# Nanobody variants against an MmcQ/YjbR family protein

The target is an MmcQ/YjbR family DNA-binding protein from Pseudomonadota.

Target sequence: MAATFDSWDDVVAFACALPDVEMLSFYGTPCPKLGGKTLASPGREPGSFAVMCKPDEKEILLETDPDTFWQTPHYEGWHALLVRFGSDDPDRVADVIRRAWWDRAKKGQRQAFGDRP

Starting nanobody, numbered sequentially rather than by an antibody scheme: QVQLVETGGGLVQPGGSLRLSCTASGFTFGNYSMNWVRQAPGKGLEWLSGIFTTGGFTYYADSVKGRFTISRDNAKNTLYLQMNSLQPDDTAVYFCAKPNVDIGPDGDLRGAYDYWGQGTQVTVSS

Co-folded model of the target and the binder:
């Protein structure tokens, strides 16, 4: 069964399945980390979560699926963007989360994982 | 106007139980994680428990794990804290609070509580 991303609970469950991910509870909010850096958070916007994403990939996501991928001025220039829950393309959302993991991973973690998604 | 109103506090003997409620208005309650925090006399704030939007994930400080249970009813815009096996050290003002946690530009988490209730006093004494 393919992953779905209808709530923050789903994001946490998916991220926890990635290798070496640690959960940090901050103000009672667990967020996934790799190597001391956060991969995703609930964000400030209702109905969305925030995820780390390289700027060139962020721009493609914003252009090609603005119903799912978006930002407020707060995130402009950051390597993060907002993802609305309930996407009809959950595989693409999963790849964004996997890329956030891979981009934080050390060489040995990447080699064990395989190609960048 | 955002409001969080805590009720259910009171005086209880050691070993006793209380159930706190927090009624929310002025925002879409079901879209947000919620927390219970407390402040004992002369002390700072202590985070106790959190619950995600759907209630699927709950989290507890070690000091209350196994004794306190957080829950929510999104249809009633209400957050709950069931407190069992209360001890004198649990004496405090209890607040419900709305966290706002986000990624910073360097991948560090940033956050605070956006909104607090007025609190409800819990006193545990023999």
């Amino acid at each position: 069964m393919a992953a779905t991303f209808d709530s923050w609970d789903d994001v946490v469950a998916f991220a926890c399945a990635l290798p070496d991910v640690e959960m940090l509870s901050f103000y009672g909010t667990p967020c996934p980390k790799l190597g001391g850096k956060t991969l995703a958070s609930p964000g400030r916007e209702p109905g969305s979560f925030a995820v780390m994403c390289k700027p060139d990939e962020k721009e493609i996501l914003l252009e090609t699926d603005p119903d799912t991928f978006w930002q407020t001025p707060h995130y402009e220039g950051w390597h993060a963007l907002l993802v609305r829950f309930g996407s009809d393309d959950p595989d693409r959302v999963a790849d964004v989360i996997r890329r956030a993991w891979w981009d934080r991973a050390k060489k040995g973690q990447r080699q064990a994982f395989g190609d960048r998604p | 106007q955002v409001q969080l109103v805590e009720t259910g506090g009171g005086l209880v003997q050691p070993g006793g139980s209380l159930r706190l409620s927090c009624t929310a208005s002025g925002f879409t309650f079901g879209n947000y994680s919620m927390n219970w925090v407390r402040q004992a006399p002369g002390k700072g704030l202590e985070w106790l428990s959190g619950i995600f939007t759907t209630g699927g994930f709950t989290y507890y400080a070690d000091s209350v794990k196994g004794r306190f249970t957080i829950s929510r009813d999104n249809a009633k815009n209400t957050l709950y804290l069931q407190m069992n096996s209360l001890q004198p050290d649990d004496t405090a003002v209890y607040f419900c609070a709305k966290p706002n946690v986000d990624i910073g530009p360097d991948g560090d988490l940033r956050g605070a509580y956006d909104y607090w209730g007025q609190g409800t006093q819990v006193t545990v004494s023999s």

All structures and binding effects described here are computed predictions, not measurements.

## CDR3 and the edge of CDR2

Q: What is the impact of I103L/R110E on the binding strength of this nanobody?

A: Predicted binding strength decreases, so the starting sequence remains the working design. Binder Ile103, in CDR3, nestles against target Thr38, Ala40, Ser41, Ala50, Val51 and Met52, and its backbone hydrogen-bonds to Ser41. Binder Arg110 only grazes target Phe26.

The variant cannot be placed reliably on the target, so its contacts are unknown. Leucine branches farther from the backbone than isoleucine and may fit this largely nonpolar patch less well, but the charge reversal at binder position 110 could also be responsible.

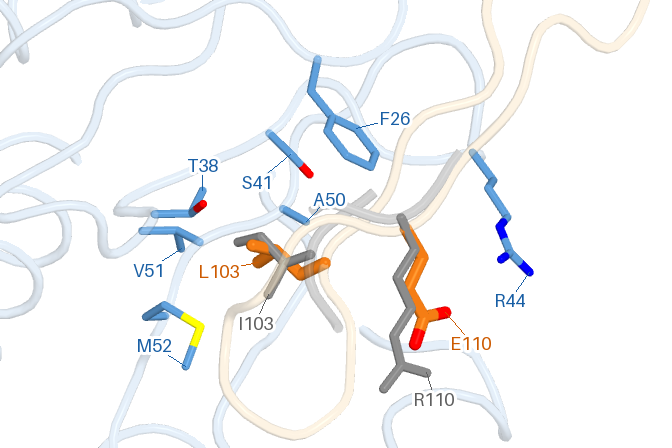
Close-up of I103L/R110E, with old side chains in gray, new ones in orange and target residues, including Phe26, Thr38, Ser41 and Met52, in blue. In every panel, a dashed line is a polar contact in that particular model; the discussion ignores those that don't recur across predictions.

Q: Can you tell how binding shifts, if at all, with the L109F variant?

A: It shifts downward in the prediction, and the mutation is dropped. Binder Leu109, also in CDR3, rests against target Phe26, Cys31 and Thr38. No dependable pose emerges with phenylalanine. Both side chains are hydrophobic, so the likely difficulty is shape: a broad, rigid ring may not fit where leucine does.

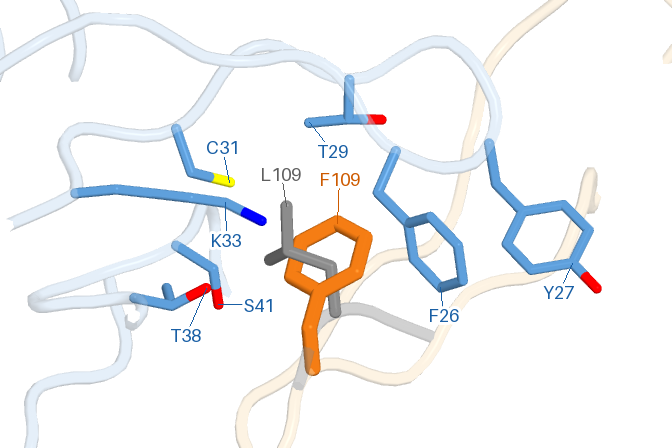
L109F is shown with target Phe26, Cys31, Thr38 and their neighbors.

Q: What is your best estimate of whether T54K strengthens, weakens or preserves binding?

A: It preserves binding, by this computed estimate, and the working design keeps threonine. Binder Thr54, in CDR2, hydrogen-bonds to target Asp9. Lysine gives up that bond and merely brushes target Ser7, forming no salt bridge with the nearby aspartates. Either the hydrogen bond contributes little, or a positive charge near an acidic surface roughly makes up for it.

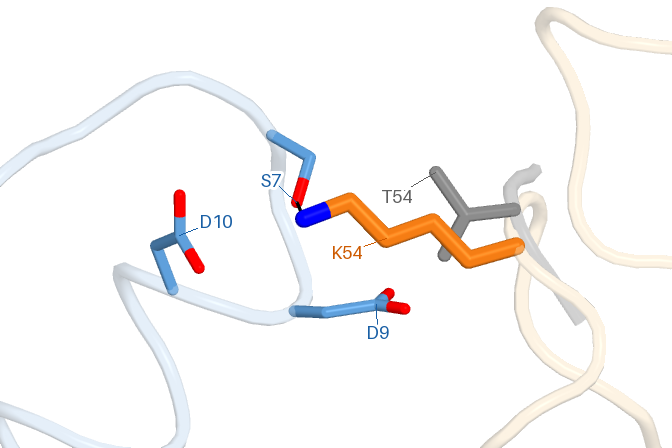
T54K is shown beside target Ser7, Asp9 and Asp10.

## Around target Arg44 and Tyr27

Q: Should D102I/G111Y be avoided?

A: Yes, predicted binding drops, and neither mutation is kept. In CDR3, binder Asp102 forms a salt bridge with target Arg44, hydrogen-bonds to target Tyr75 and lies against target Gly43. Binder Gly111 makes only glancing contact with target Phe26 and Tyr27.

The variant has no trustworthy bound structure. Isoleucine cannot make the polar side-chain interactions of aspartate, and tyrosine adds a large ring where there was no side chain. Either change, or both, could account for the loss.

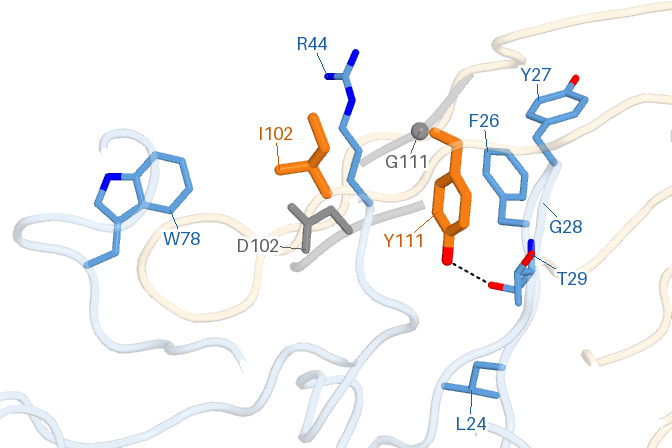
D102I/G111Y is shown with target residues including Phe26, Tyr27, Arg44 and Trp78.

Q: How is binding affected by N100S?

A: Negatively, according to the prediction, so asparagine stays. Binder Asn100, in CDR3, leans on target Arg44. The shorter serine might not reach that residue, or might support the loop's shape less well. With no reliable pose for the variant, the contacts cannot settle the cause.

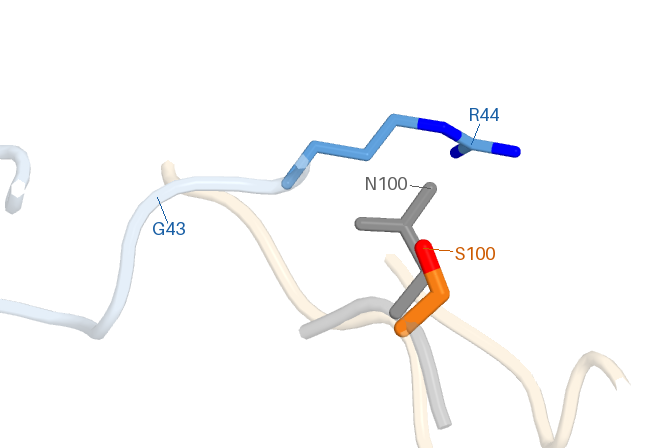
N100S is shown next to target Gly43 and Arg44.

Q: What consequence would you predict for target engagement with G111S?

A: Much weaker engagement is expected, and the working design keeps glycine. Binder Gly111 only skims target Phe26 and Tyr27, yet adding even a small side chain leaves the complex without a convincing pose.

There may be no room beside those rings, or CDR3 may need a backbone conformation that glycine adopts most easily. Either reading fits the loss with D102I/G111Y. A residue with few contacts is not necessarily free to change.

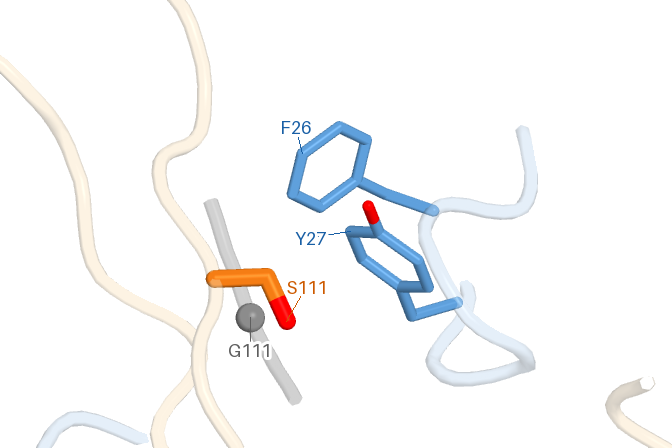
G111S is shown alongside target Phe26 and Tyr27.

## The target surface from Phe26 to Pro30

Q: What impact does F52S/Y113F have on binding strength?

A: Computed binding strength decreases, and the pair is set aside. Binder Phe52, in CDR2, contacts target Trp8, Asp9, Val12 and Pro30, while binder Tyr113, in CDR3, lies against target Tyr27.

One mutation removes an aromatic ring and the other removes a hydroxyl group. The variant's placement is uncertain, and this result alone does not show which removal matters.

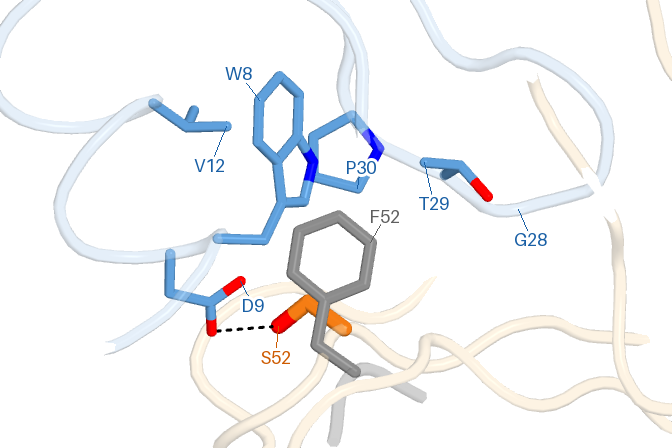
The F52S mutation is shown with target residues including Trp8, Asp9, Val12 and Pro30.

Q: How does binding shift, if at all, with the L109Y variant?

A: It is predicted to shift sharply downward, so leucine stays. The contacts of binder Leu109 with target Phe26, Cys31 and Thr38 give way to a complex that cannot be modelled with confidence.

Both aromatic replacements fare worse than leucine, which suggests a space suited to a smaller, branched side chain. Tyrosine may cost more than phenylalanine because it also pushes a polar hydroxyl into mostly nonpolar surroundings.

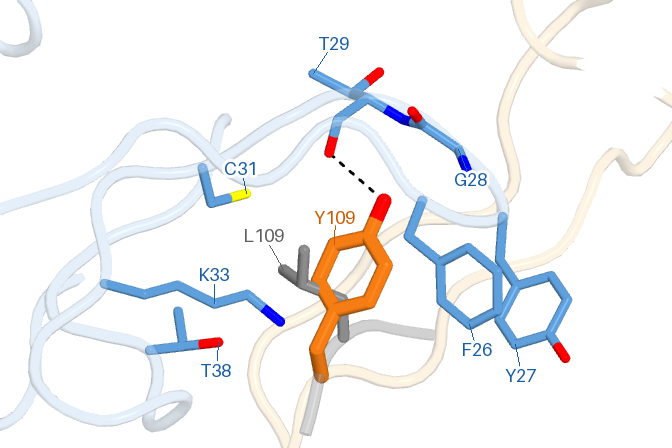
L109Y is shown among target residues including Phe26, Cys31, Lys33 and Thr38.

Q: By your best estimate, does P99Y/R110M strengthen, weaken or preserve binding?

A: It weakens binding greatly, by this prediction, and is not carried forward. Both CDR3 residues touch the target only lightly: binder Pro99 at target Tyr27 and Thr29, and binder Arg110 at target Phe26. The variant yields no reliable pose, and such faint contacts do not explain so large a loss.

Proline may help set the course of the loop. However, both variants that replace Arg110 lose ground, and neither changes it alone, so its role remains open.

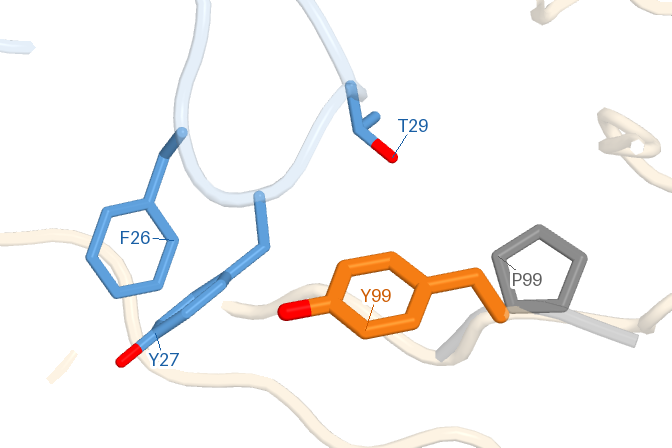
The P99Y mutation is shown with target Phe26, Tyr27 and Thr29.

## The target loop at Arg44 and Pro46

Q: Should N31E/D102Y be avoided?

A: No, it boosts predicted binding, and this variant becomes the working design. In CDR1, binder Asn31 scarcely reaches target Pro46, whereas the longer Glu31 settles against it. In CDR3, binder Tyr102 lies against target Arg44, giving up the salt bridge of Asp102 and its contacts with target Gly43 and Tyr75.

Elsewhere, binder Tyr59 gains contact with target Gly28, and the backbone of binder Ile103 gains a hydrogen bond to target Tyr75. The backbone of binder Gly107 loses its bond to target Thr38.

An aromatic ring can pair favorably with arginine, and glutamate's extra reach may improve the fit, but neither mutation can be credited alone. The salt bridge is evidently dispensable in this combination.

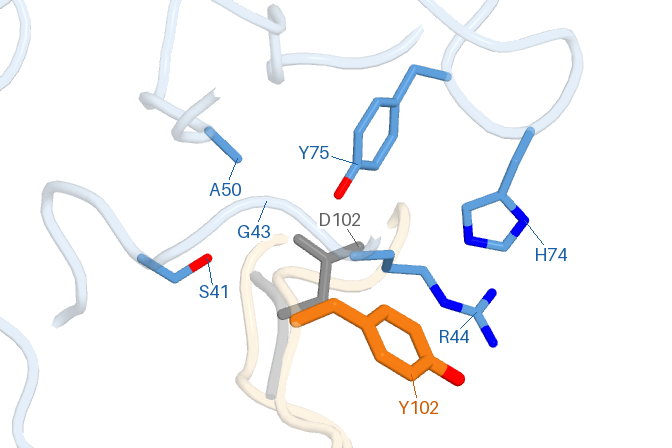
The D102Y mutation is shown with target residues including Gly43, Arg44 and Tyr75.

## CDR2 and CDR1, facing target Asp9 and Tyr27

Q: How is binding affected by G56R?

A: Hardly at all in the prediction, so the working design is unchanged. Binder Gly56, in CDR2, just brushes target Asp9. Arg56 presses against that residue, hydrogen-bonds to it through the binder backbone and forms a salt bridge with target Asp10.

The added contacts bring no clear gain. Possibly the cost of ordering a flexible side chain and stripping water from the charges cancels their benefit.

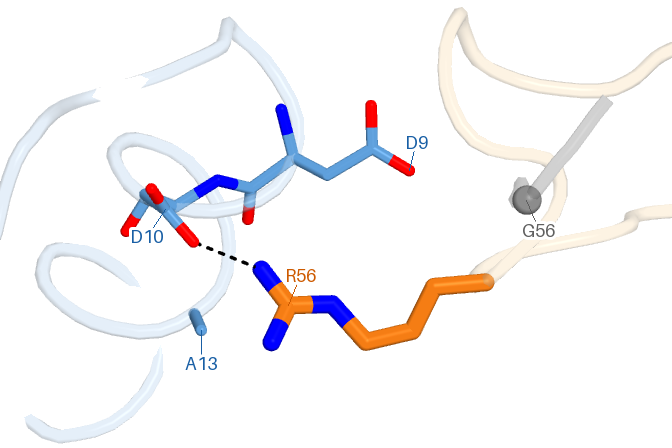
G56R is shown beside target Asp9, Asp10 and Ala13.

Q: What consequence would you predict for target engagement with F52S alone?

A: Stronger engagement is expected, and F52S joins N31E/D102Y in the working design. Binder Phe52 rests on target Trp8, Asp9 and Pro30. Ser52 loses the Trp8 contact, keeps Pro30 and hydrogen-bonds to Asp9.

Other contacts adjust as well. Binder Ser33 now meets target Thr29, and binder Phe57 meets target Met23. Binder Asn35 leaves target Gly28 and hydrogen-bonds to the backbone of target Tyr27 instead, while binder Tyr59 loses a hydrogen bond to the Gly28 backbone.

A small hydroxyl plausibly suits the charged Asp9 better than a ring does, and may let the surrounding residues settle closer. The earlier loss with F52S/Y113F could therefore reflect Y113F, or the absence of N31E/D102Y in that variant.

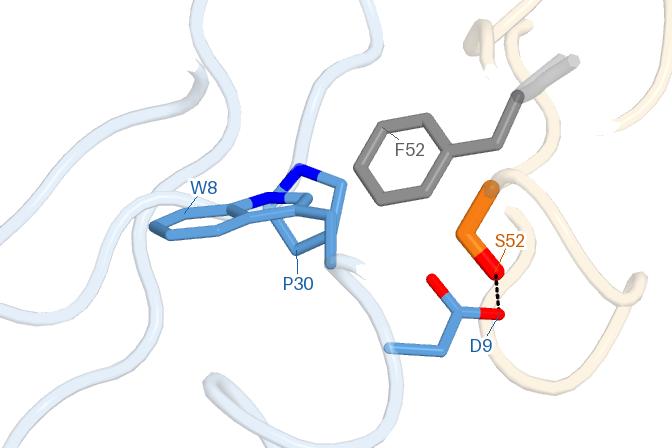
F52S is shown with target Trp8, Asp9 and Pro30.

Q: What is the impact of N35I on binding strength?

A: Predicted binding strength decreases steeply, and the mutation is rejected. Binder Asn35, in CDR1, hydrogen-bonds to the backbone of target Tyr27. The variant has no dependable pose, but isoleucine's side chain cannot make that bond, so it may leave a polar backbone group without a partner.

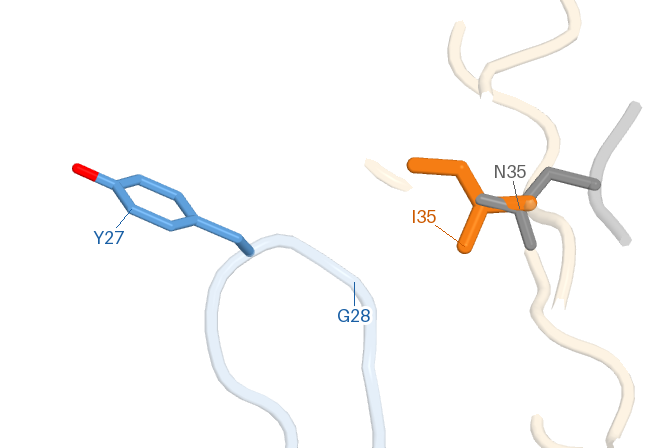
N35I is shown next to target Tyr27 and Gly28.

Q: Can you tell how binding shifts, if at all, with the N35D variant?

A: It shifts far downward in the prediction, and asparagine again stays. Aspartate has nearly the same shape as binder Asn35, yet it too gives no credible bound structure.

Asparagine's amide can donate a hydrogen bond to the target backbone at Tyr27, while charged aspartate can only accept one. Together with N35I, this suggests that the position needs a donor and that matching size is not enough.

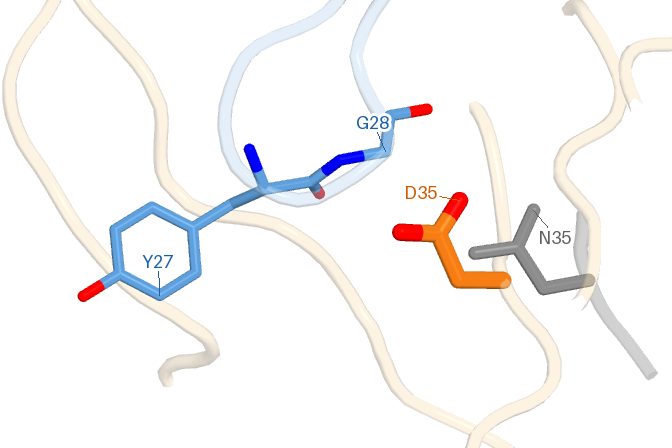
N35D is shown next to target Tyr27 and Gly28.

Q: With F52S in place, what is your best estimate of whether G56R strengthens, weakens or preserves binding?

A: It strengthens binding, by this computed estimate, and enters the working design. Binder Gly56 grazes target Asp9, and Arg56 makes only light contact with target Asp9, Asp10 and Ala13. Binder Phe57 loses contact with target Val12, as does binder Val101 with target Tyr27.

These contacts do not explain the gain. Longer-range attraction to the acidic target helix may contribute, but the same mutation is neutral when binder position 52 is phenylalanine, so any benefit appears to depend on the rest of CDR2.

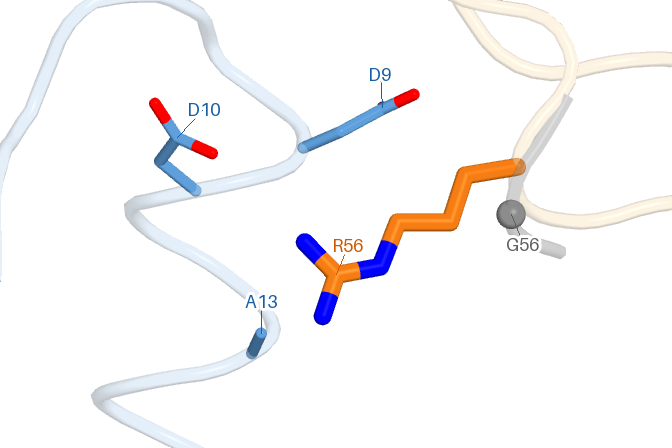
G56R is shown with target Asp9, Asp10 and Ala13.

## The interface as a whole

The best design overall carries N31E/F52S/G56R/D102Y. It is predicted to bind far better than the starting nanobody, with moderate confidence in the modelled interface.

Final sequence: QVQLVETGGGLVQPGGSLRLSCTASGFTFGEYSMNWVRQAPGKGLEWLSGISTTGRFTYYADSVKGRFTISRDNAKNTLYLQMNSLQPDDTAVYFCAKPNVYIGPDGDLRGAYDYWGQGTQVTVSS

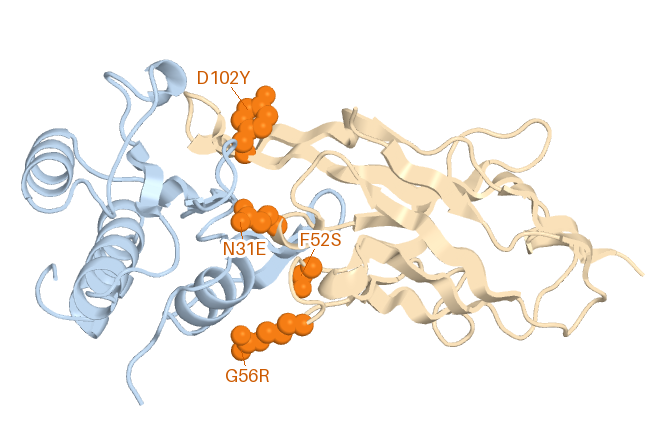
The whole final complex is shown with the target in pale blue, the binder in pale orange and the side chains that differ from the start as orange spheres.

The predictions favor a CDR3 built around branched aliphatic side chains. Binder Ile103 covers target Thr38, Ala40, Ser41, Ala50 and Met52, and binder Leu109 fits against target Phe26, Cys31 and Thr38. Binder Val101, Pro105 and Tyr113 add contacts with target Phe26, Trp78 and Tyr27, respectively. Binder Asn100 and Gly111 are best retained. Binder Tyr102 and Glu31 are favored as a pair, the first on target Arg44 and the second on target Pro46, with a hydrogen bond to the target Gly47 backbone.

Elsewhere, the predictions favor well-placed polar groups. Binder Asn35 hydrogen-bonds to the target backbone at Tyr27 and Gly28, and the small hydroxyl-bearing binder residues Ser52, Thr53 and Thr54 all hydrogen-bond to target Asp9. Beside them, the rings of binder Phe57 and Tyr59 cover target Pro30. Arginine at binder position 56 helps once Ser52 is present.

The predictions argue against aromatic rings at binder position 109, a side chain at 111, serine at 100, and isoleucine or aspartate at 35. Mutations at binder positions 99, 103, 110 and 113, and isoleucine at 102, also call for caution, although their predicted losses come only from paired changes.